Questions on a nanobody against a DUF6189 family protein

How does a small binding domain hold a helical surface that mixes acidic and basic side chains with patches of glycine, alanine and larger hydrophobic residues? Charges need partners, polar groups lose water when buried, and the greasy patches offer no hydrogen bonds through their side chains. The target is a DUF6189 family protein from Actinomycetes, and the sequence shown may be one domain of it. The binder is a nanobody. The effects of each sequence change, like the structures themselves, are inferred by computer prediction of the interface, not measured. Residues are numbered sequentially along each chain.

Target sequence: MEIRELAELTGRVIDRVVPRLEARGSAARYAESIRGANRAGEWQIALESLVGVLADEGIAVTADDHRDLTRLFDHFARSRSADVRSRAELGRSDLDKVVVS
Starting binder sequence: EVQLVESGGGLVQPGGSLRLSCAASGYIFSIYRTGWYRQAPGKGREFVAAISRRNTTNYADSVKGRFTISRDNSKNTVYLQMNSLRAEDTAVYYCAAWSFRDGFHWYWGQGTQVTVSS

Backbone model:
């Protein structure tokens, strides 16, 4: 996945999914941090935070969003950086727990 | 500021068990997710297990069914119960803390050595 495609897909997923956090009082407090990380180009941090909150709060996503998130974490899992791969493992574990509706 | 101190590492035979402890400072569990990472010689740091403030647990595939993460809020301590240990579990084990809001900064302990040897 090229860096421009990574940035675009991350932005689209965040725009579609973060409103679900904002609709939940207990999860709304994380939304600005996730959007801020995305704006700063910290896409892995933004996505790790997003799936962690979704799983922890039991917030469902669409099948399309789950597929897009899977593509993004698969990209990180193929990184040459051991640190990036290790972080992605937790994110994939969280994503496996996210409810699909 | 978060401070983490690990204990409980040591030498154990294959098939044996160890329990690691991570004593944390302050009000860690109301804000931070906590967990365990490990690093074998010549390898990168590898995810092992995590527990959220809501008790959501995550495990690496390599440890599922053998390791259990838990915590005791009254002692501000996170545990890793490691059963059915294998040679490939040999590593330095690090306690970590981070939050969904503070994904830029992670707090790490100094590590505790676990050696599984026959």
């Amino acid at each position: 996945m090229e860096i421009r495609e990574l940035a675009e897909l991350t932005g689209r997923v965040i725009d579609r999914v973060v409103p679900r956090l904002e609709a939940r009082g207990s999860a709304a407090r994380y939304a600005e941090s996730i959007r801020g990380a995305n704006r700063a180009g910290e896409w892995q941090i933004a996505l790790e935070s997003l799936v962690g909150v979704l799983a922890d709060e039991g917030i469902a996503v669409t099948a399309d969003d789950h597929r897009d998130l899977t593509r993004l974490f698969d990209h990180f899992a193929r990184s040459r950086s051991a640190d990036v791969r290790s972080r992605a493992e937790l994110g994939r574990s969280d994503l496996d727990k996210v409810v699909v509706s | 500021e978060v401070q983490l101190v690990e204990s409980g590492g040591g030498l154990v035979q294959p098939g044996g068990s160890l329990r690691l402890s991570c004593a944390a400072s302050g009000y860690i569990f109301s804000i931070y997710r906590t967990g365990w990472y490990r690093q074998a010689p010549g390898k990168g740091r590898e995810f092992v297990a995590a527990i959220s403030r809501r008790n959501t647990t995550n495990y690496a595939d390599s440890v599922k069914g053998r390791f259990t993460i838990s915590r005791d809020n009254s002692k501000n301590t996170v545990y890793l119960q490691m059963n059915s240990l294998r040679a490939e579990d040999t590593a330095v084990y690090y306690c970590a803390a981070w939050s969904f809001r503070d994904g830029f900064h992670w707090y790490w302990g100094q590590g505790t050595q676990v050696t599984v040897s026959s």

At the start, the binder's CDR2 faces the target's D56, E57, S93 and D94, while F100 and F104 in CDR3 meet target residues including Y30, A37 and I45. The starting binder is the first parent sequence.

1. Does the CDR1 mutation Y32F bring about stronger binding than that of the parent sequence?
Prediction: Yes, far stronger binding results, and F32 is carried forward. Y32 has no steady contact with the target, whereas F32 sits against the target's Y30, G52, V53 and D56. The likely reason is that phenylalanine, lacking the hydroxyl, suits this largely nonpolar pocket better.

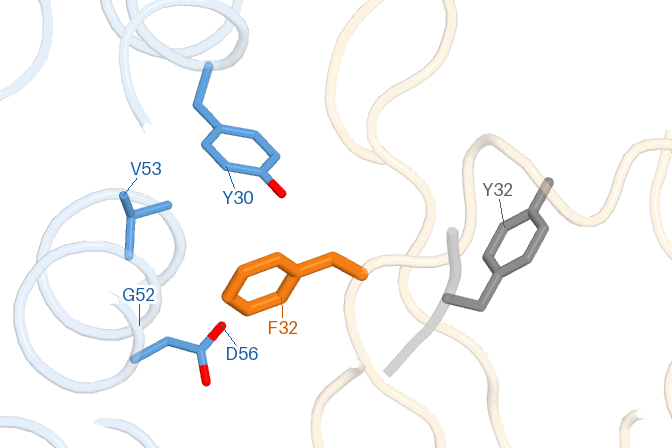
Close-up of Y32F, with the old side chain gray, the new one orange and the target's Y30, G52, V53 and D56 blue. Each close-up shows one of several predicted models, with close polar atoms joined by dashes; the text goes by what most predictions agree on, which may be fewer bonds.

2. Where does the F104N variant, changed in CDR3, stand relative to the parent sequence in terms of binding the target?
Prediction: About level with it, so the parent sequence keeps F104. F104 touches the target's Y30, S33 and S49, and N104 has no steady contact. Elsewhere, the binder's F100 gains S33 but loses R29, and W106 gains L90. These gains may offset the lost aromatic contact, though the contacts do not settle it.

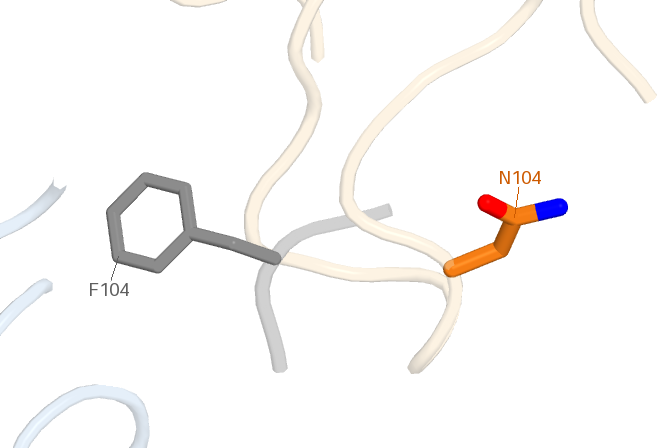
Close-up of F104N, with the old binder laid onto the new pose and no target residue close enough to be drawn.

3. What is the effect of combining N58H in CDR2 with W98L and W106Y in CDR3 on the affinity of the binder for the target?
Prediction: Affinity increases, and all three mutations are carried forward. H58 keeps N58's contacts with the target's L90, S93 and D94 and adds K97. L98 exchanges E48 and S49 for I45. W106 makes only marginal contact, while Y106 meets I45, E48 and R87 and hydrogen-bonds to E48. Tyrosine's ability to pair a ring with a polar group may help here, but the three effects cannot be separated.

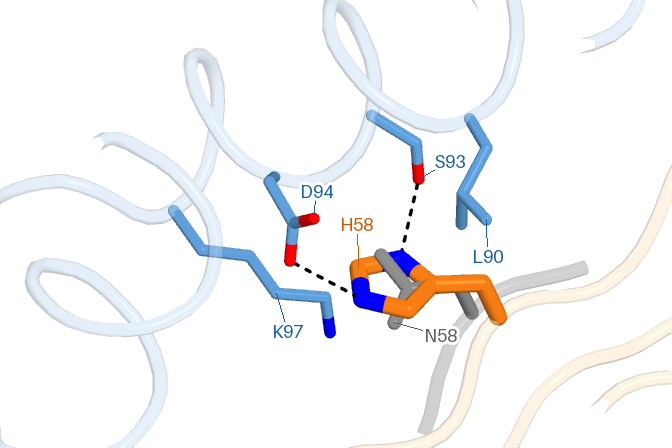
Close-up of N58H, with the target's L90, S93, D94 and K97.

4. Is the version with R33A in CDR1 and F100V and F104Y in CDR3 a better binder than the parent sequence?
Prediction: No, it is a far poorer binder, and the parent sequence stands. There, R33 forms a salt bridge with the target's D94, F100 lies against R29 and Y30, and F104 reaches Y30, S33, I34, I45 and S49. The model finds no reliable placement for the variant, so its new contacts cannot be read. Losing the charge at 33 and an aromatic ring at 100 may both hurt, but neither is isolated.

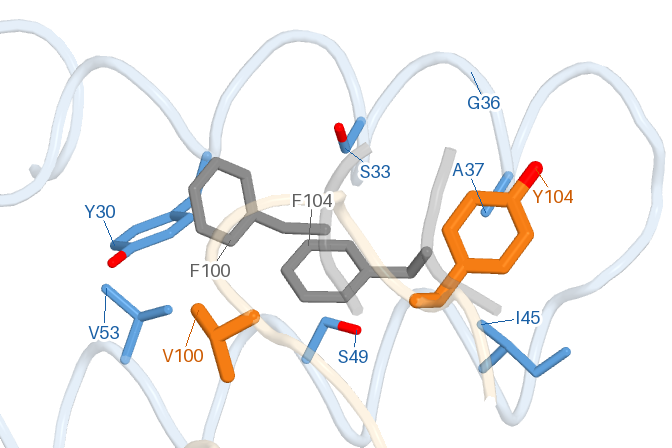
Close-up of F100V and F104Y, with the target's Y30, S33, G36, A37, I45, S49 and V53.

5. Does F32Y, which restores the original CDR1 residue, make the binder stick better to the target?
Prediction: No, it makes binding far worse, and F32 stays. Y32 keeps all of F32's neighbors, Y30, G52, V53 and D56, and its side chain even gains hydrogen bonds to D56 and to the backbone of G52 and V53. The contact list alone therefore does not explain the loss. One possible inference is that stripping water from the hydroxyl costs more than these bonds return.

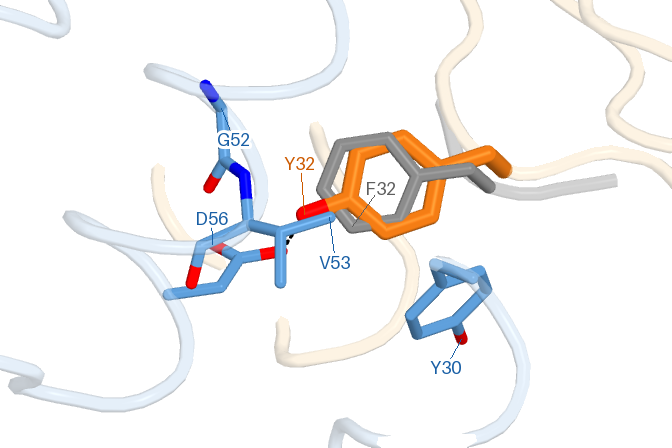
Close-up of F32Y, with the target's Y30, G52, V53 and D56.

6. Does the CDR3 mutation G103E bring about stronger binding than that of the parent sequence?
Prediction: Yes, stronger binding results, and E103 is carried forward. G103 makes only slight contact with the target's S33, while E103 lies along G36 and A37. A plausible reason is simply that glycine has no side chain to cover these small residues. The binder's F104 also gains a backbone-to-backbone hydrogen bond with S33, though it and L98 lose contact with I45.

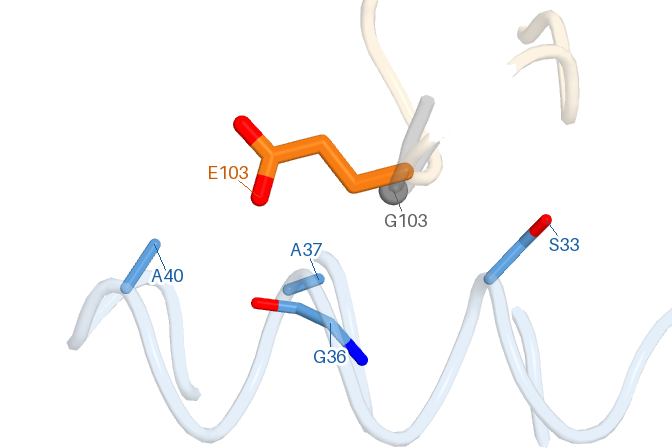
Close-up of G103E, with the target's S33, G36, A37 and A40.

7. Where does the variant with T56R and H58N in CDR2 and E103R in CDR3 stand relative to the parent sequence?
Prediction: Ahead of it, and all three mutations are carried forward. T56 hydrogen-bonds to the target's D56 and touches K97; R56 instead forms salt bridges with D56 and D94 and hydrogen-bonds to the backbone of G52. N58 keeps H58's hydrogen bonds to S93 and D94 with fewer packing contacts. R103 retains G36 and A37 and adds A40. A positive charge facing two acids is the likeliest help, but the trial does not isolate it.

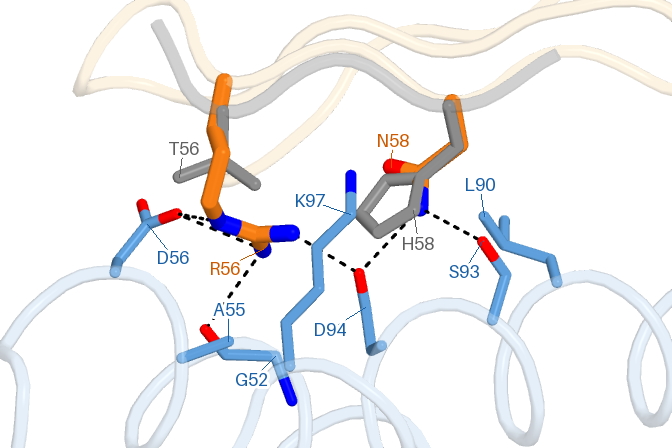
Close-up of T56R and H58N, with the target's G52, A55, D56, L90, S93, D94 and K97.

8. What is the effect of R56I and N58T in CDR2, together with R103W in CDR3, on the affinity of the binder for the target?
Prediction: Affinity decreases, and the parent sequence stands. I56 touches D56 and K97 but gives up R56's salt bridges with D56 and D94. T58 keeps L90 but trades its hydrogen bonds to S93 and D94 for one to K97. W103 holds G36, A37 and A40 and adds S33. Isoleucine's inability to pair with acids may contribute, with no single mutation proven responsible.

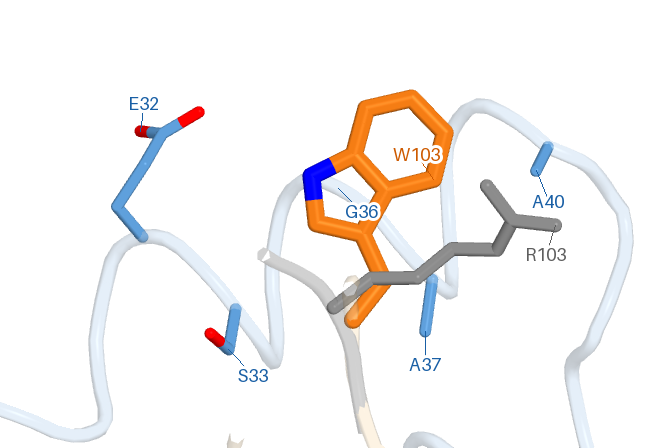
Close-up of R103W, with the target's E32, S33, G36, A37 and A40.

9. Is the version with R53H and N58D in CDR2 and F104L in CDR3 a better binder than the parent sequence?
Prediction: No, it is a far poorer binder, and the parent sequence stands. H53 keeps R53's hydrogen bond to the target's Y30. D58 gains a salt bridge with K97 but now sits near D94, a like charge. L104 gains A37 and I45 but loses Y30, I34 and the backbone bond to S33. Repulsion at D94 is one possible cause among three mutations.

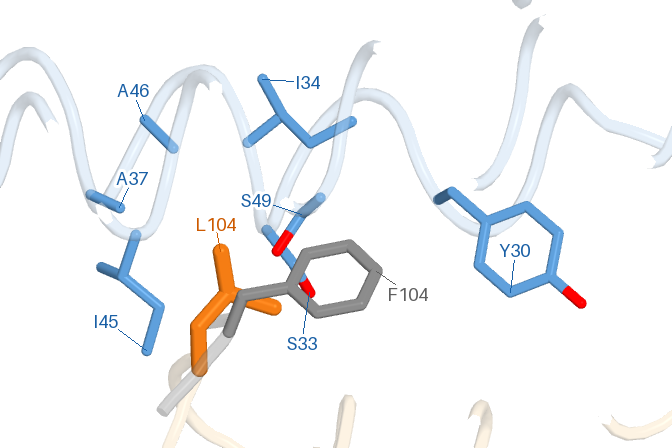
Close-up of F104L, with the target's Y30, S33, I34, A37, I45, A46 and S49.

10. Does the CDR2 mutation S52I make the binder stick better to the target?
Prediction: No, it makes binding far worse, and S52 stays. S52 hydrogen-bonds to the target's D56; I52 only rests against it. The likely reason is that a nonpolar side chain cannot satisfy this acid. Nearby, the binder's R54 gains a salt bridge with D56 while R56 loses its own.

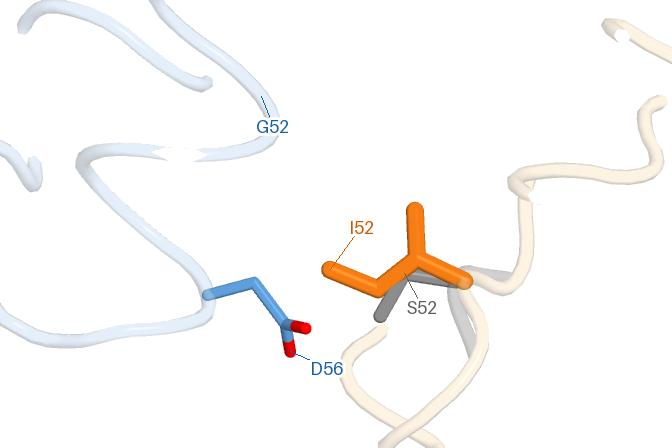
Close-up of S52I, with the target's G52 and D56.

11. Does F32R in CDR1 bring about stronger binding than that of the parent sequence?
Prediction: No, binding weakens, and F32 stays. R32 gains a salt bridge with the target's D56 and a hydrogen bond to Y30, but loses contact with G52 and V53. The charge pair apparently does not repay the lost nonpolar contact. The binder's R33 also loses its salt bridge with E48.

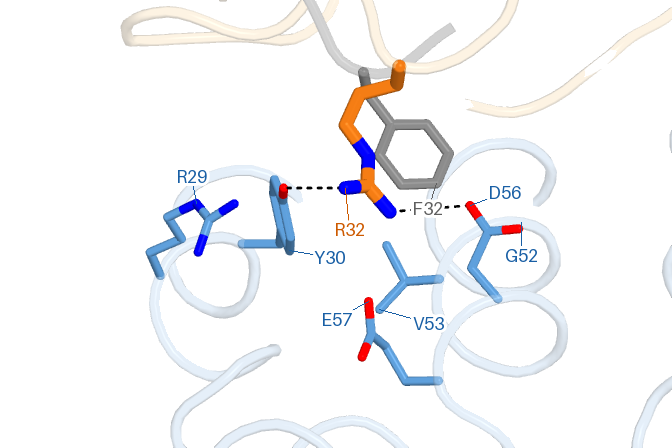
Close-up of F32R, with the target's R29, Y30, G52, V53, D56 and E57.

12. Where does the F32S variant, changed at the same CDR1 position, stand relative to the parent sequence?
Prediction: Behind it, so F32 stays. S32 has no steady contact with the target, leaving Y30, G52, V53 and D56 without F32's ring. Serine is probably too small and polar to replace it.

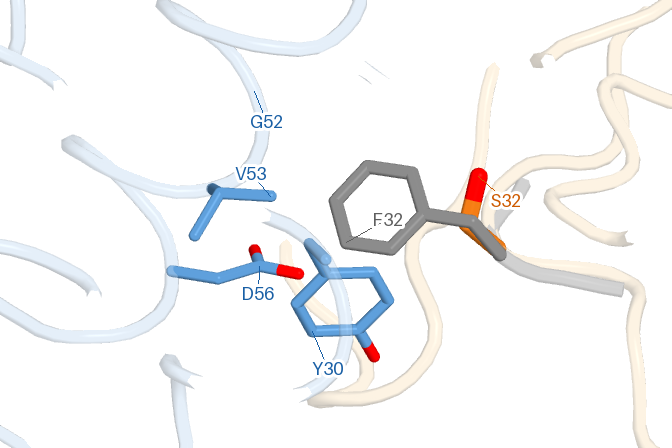
Close-up of F32S, with the target's Y30, G52, V53 and D56.

13. What is the effect of the CDR3 mutation F104R on the affinity of the binder for the target?
Prediction: Affinity decreases greatly, and F104 stays. In the parent sequence, F104 touches the target's Y30, S33, I34 and S49. The variant has no trustworthy modelled placement, so R104's contacts are unknown. A charged side chain may suit this mostly uncharged neighborhood poorly.

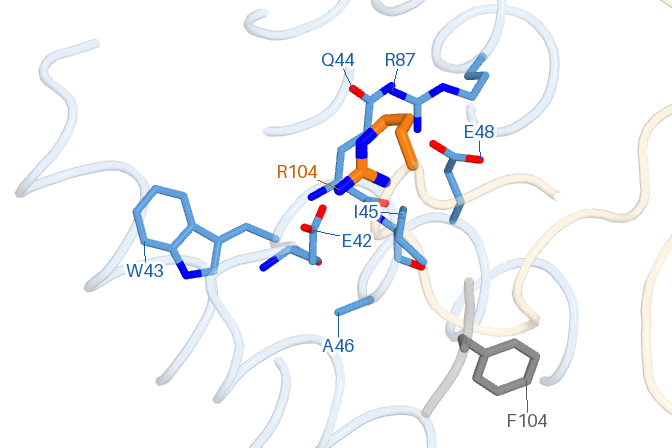
Close-up of F104R, with the variant laid onto the earlier design's pose and the target's E42, W43, Q44, I45, A46, E48 and R87.

14. Is the version with D102E, R103G and Y106D, all in CDR3, a better binder than the parent sequence?
Prediction: No, it is a far poorer binder, and the parent sequence stands. D102 has only slight contact with the target's E32 and S33, but R103 covers G36, A37 and A40, and Y106 meets I45, E48 and R87. Again the modelled pose is too uncertain to read. G103 removes a side chain and D106 brings a negative charge toward E48; either could hurt.

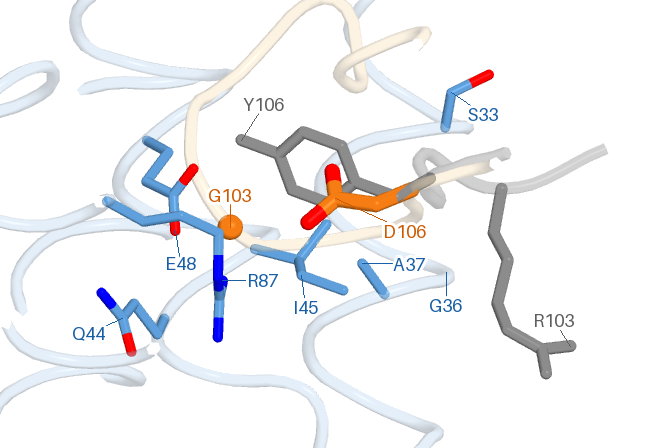
Close-up of R103G and Y106D, with the variant laid onto the earlier design's pose and the target's S33, G36, A37, Q44, I45, E48 and R87.

15. Does D102Y in CDR3 make the binder stick better to the target?
Prediction: No, it makes binding far worse, and D102 stays. Neither residue does more than graze the target: D102 lies near E32 and S33, Y102 near S33 alone. Elsewhere, the binder's Y37 loses R87 and F47 loses its backbone hydrogen bond to S86. These shifts accompany the drop without clearly explaining its size.

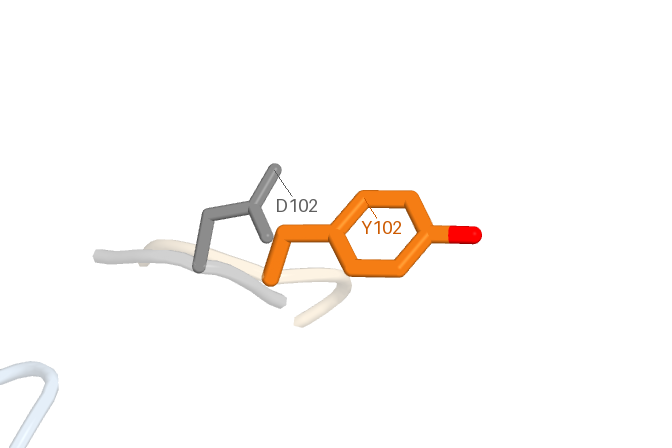
Close-up of D102Y, with no target residue close enough to be drawn.

16. Does combining F32M in CDR1 with F104L and H105V in CDR3 bring about stronger binding than that of the parent sequence?
Prediction: No, binding weakens greatly, and the parent sequence stands. F32 and F104 both contact the target's Y30, while H105 only brushes I45. With no dependable pose, the new contacts cannot be judged. Losing two aromatic rings together is a possible cause.

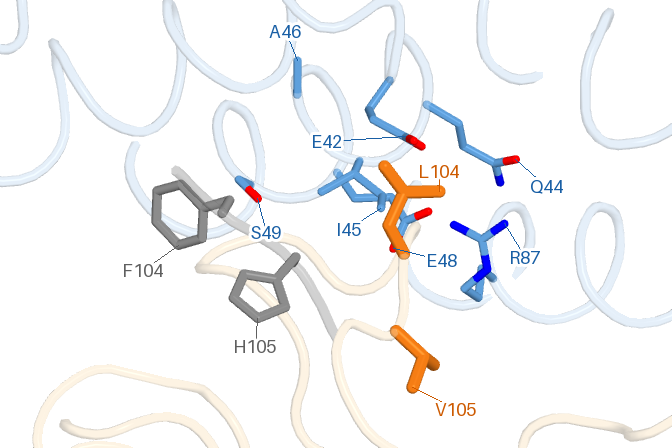
Close-up of F104L and H105V, with the variant laid onto the earlier design's pose and the target's E42, Q44, I45, A46, E48, S49 and R87.

The best design overall is therefore the parent sequence set by variant 7, predicted to bind far better than the starting binder.

Final binder sequence: EVQLVESGGGLVQPGGSLRLSCAASGYIFSIFRTGWYRQAPGKGREFVAAISRRNRTNYADSVKGRFTISRDNSKNTVYLQMNSLRAEDTAVYYCAALSFRDRFHYYWGQGTQVTVSS

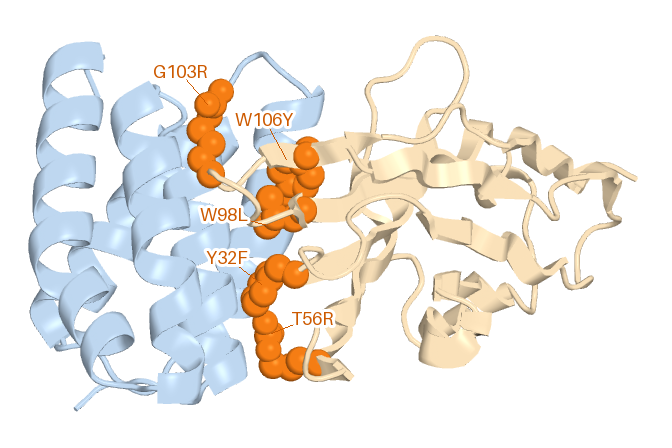
The whole final complex, with the target pale blue, the binder pale orange and the side chains that differ from the start shown as orange spheres.

What does this target want from a binder? The predictions favor phenylalanine at 32, against Y30, G52, V53 and D56; tyrosine, arginine and serine each fare worse there alone. They favor a small hydrogen-bonding serine at 52, facing D56, and disfavor isoleucine. Around the acids D56, E57 and D94, arginines at 33, 54 and 56 and asparagine at 58 form the polar side of the modelled interface, though changes at 33, 56 and 58 are tested only in combination and 54 is never varied.

In CDR3, a side chain at 103 long enough to cover G36 and A37 looks useful: glutamate alone improves on glycine, and arginine is kept as part of a set. Y106, which meets I45, E48 and R87, also arrives within a set. F104 is less clear-cut: asparagine is about level in an earlier parent sequence, but arginine is far worse in the final one. Tyrosine at 102 is best avoided, for reasons the contacts leave open. Overall, the predictions favor aromatic rings on the nonpolar patches and positive charge beside the acids, and they warn that an added hydrogen bond or salt bridge does not guarantee a gain.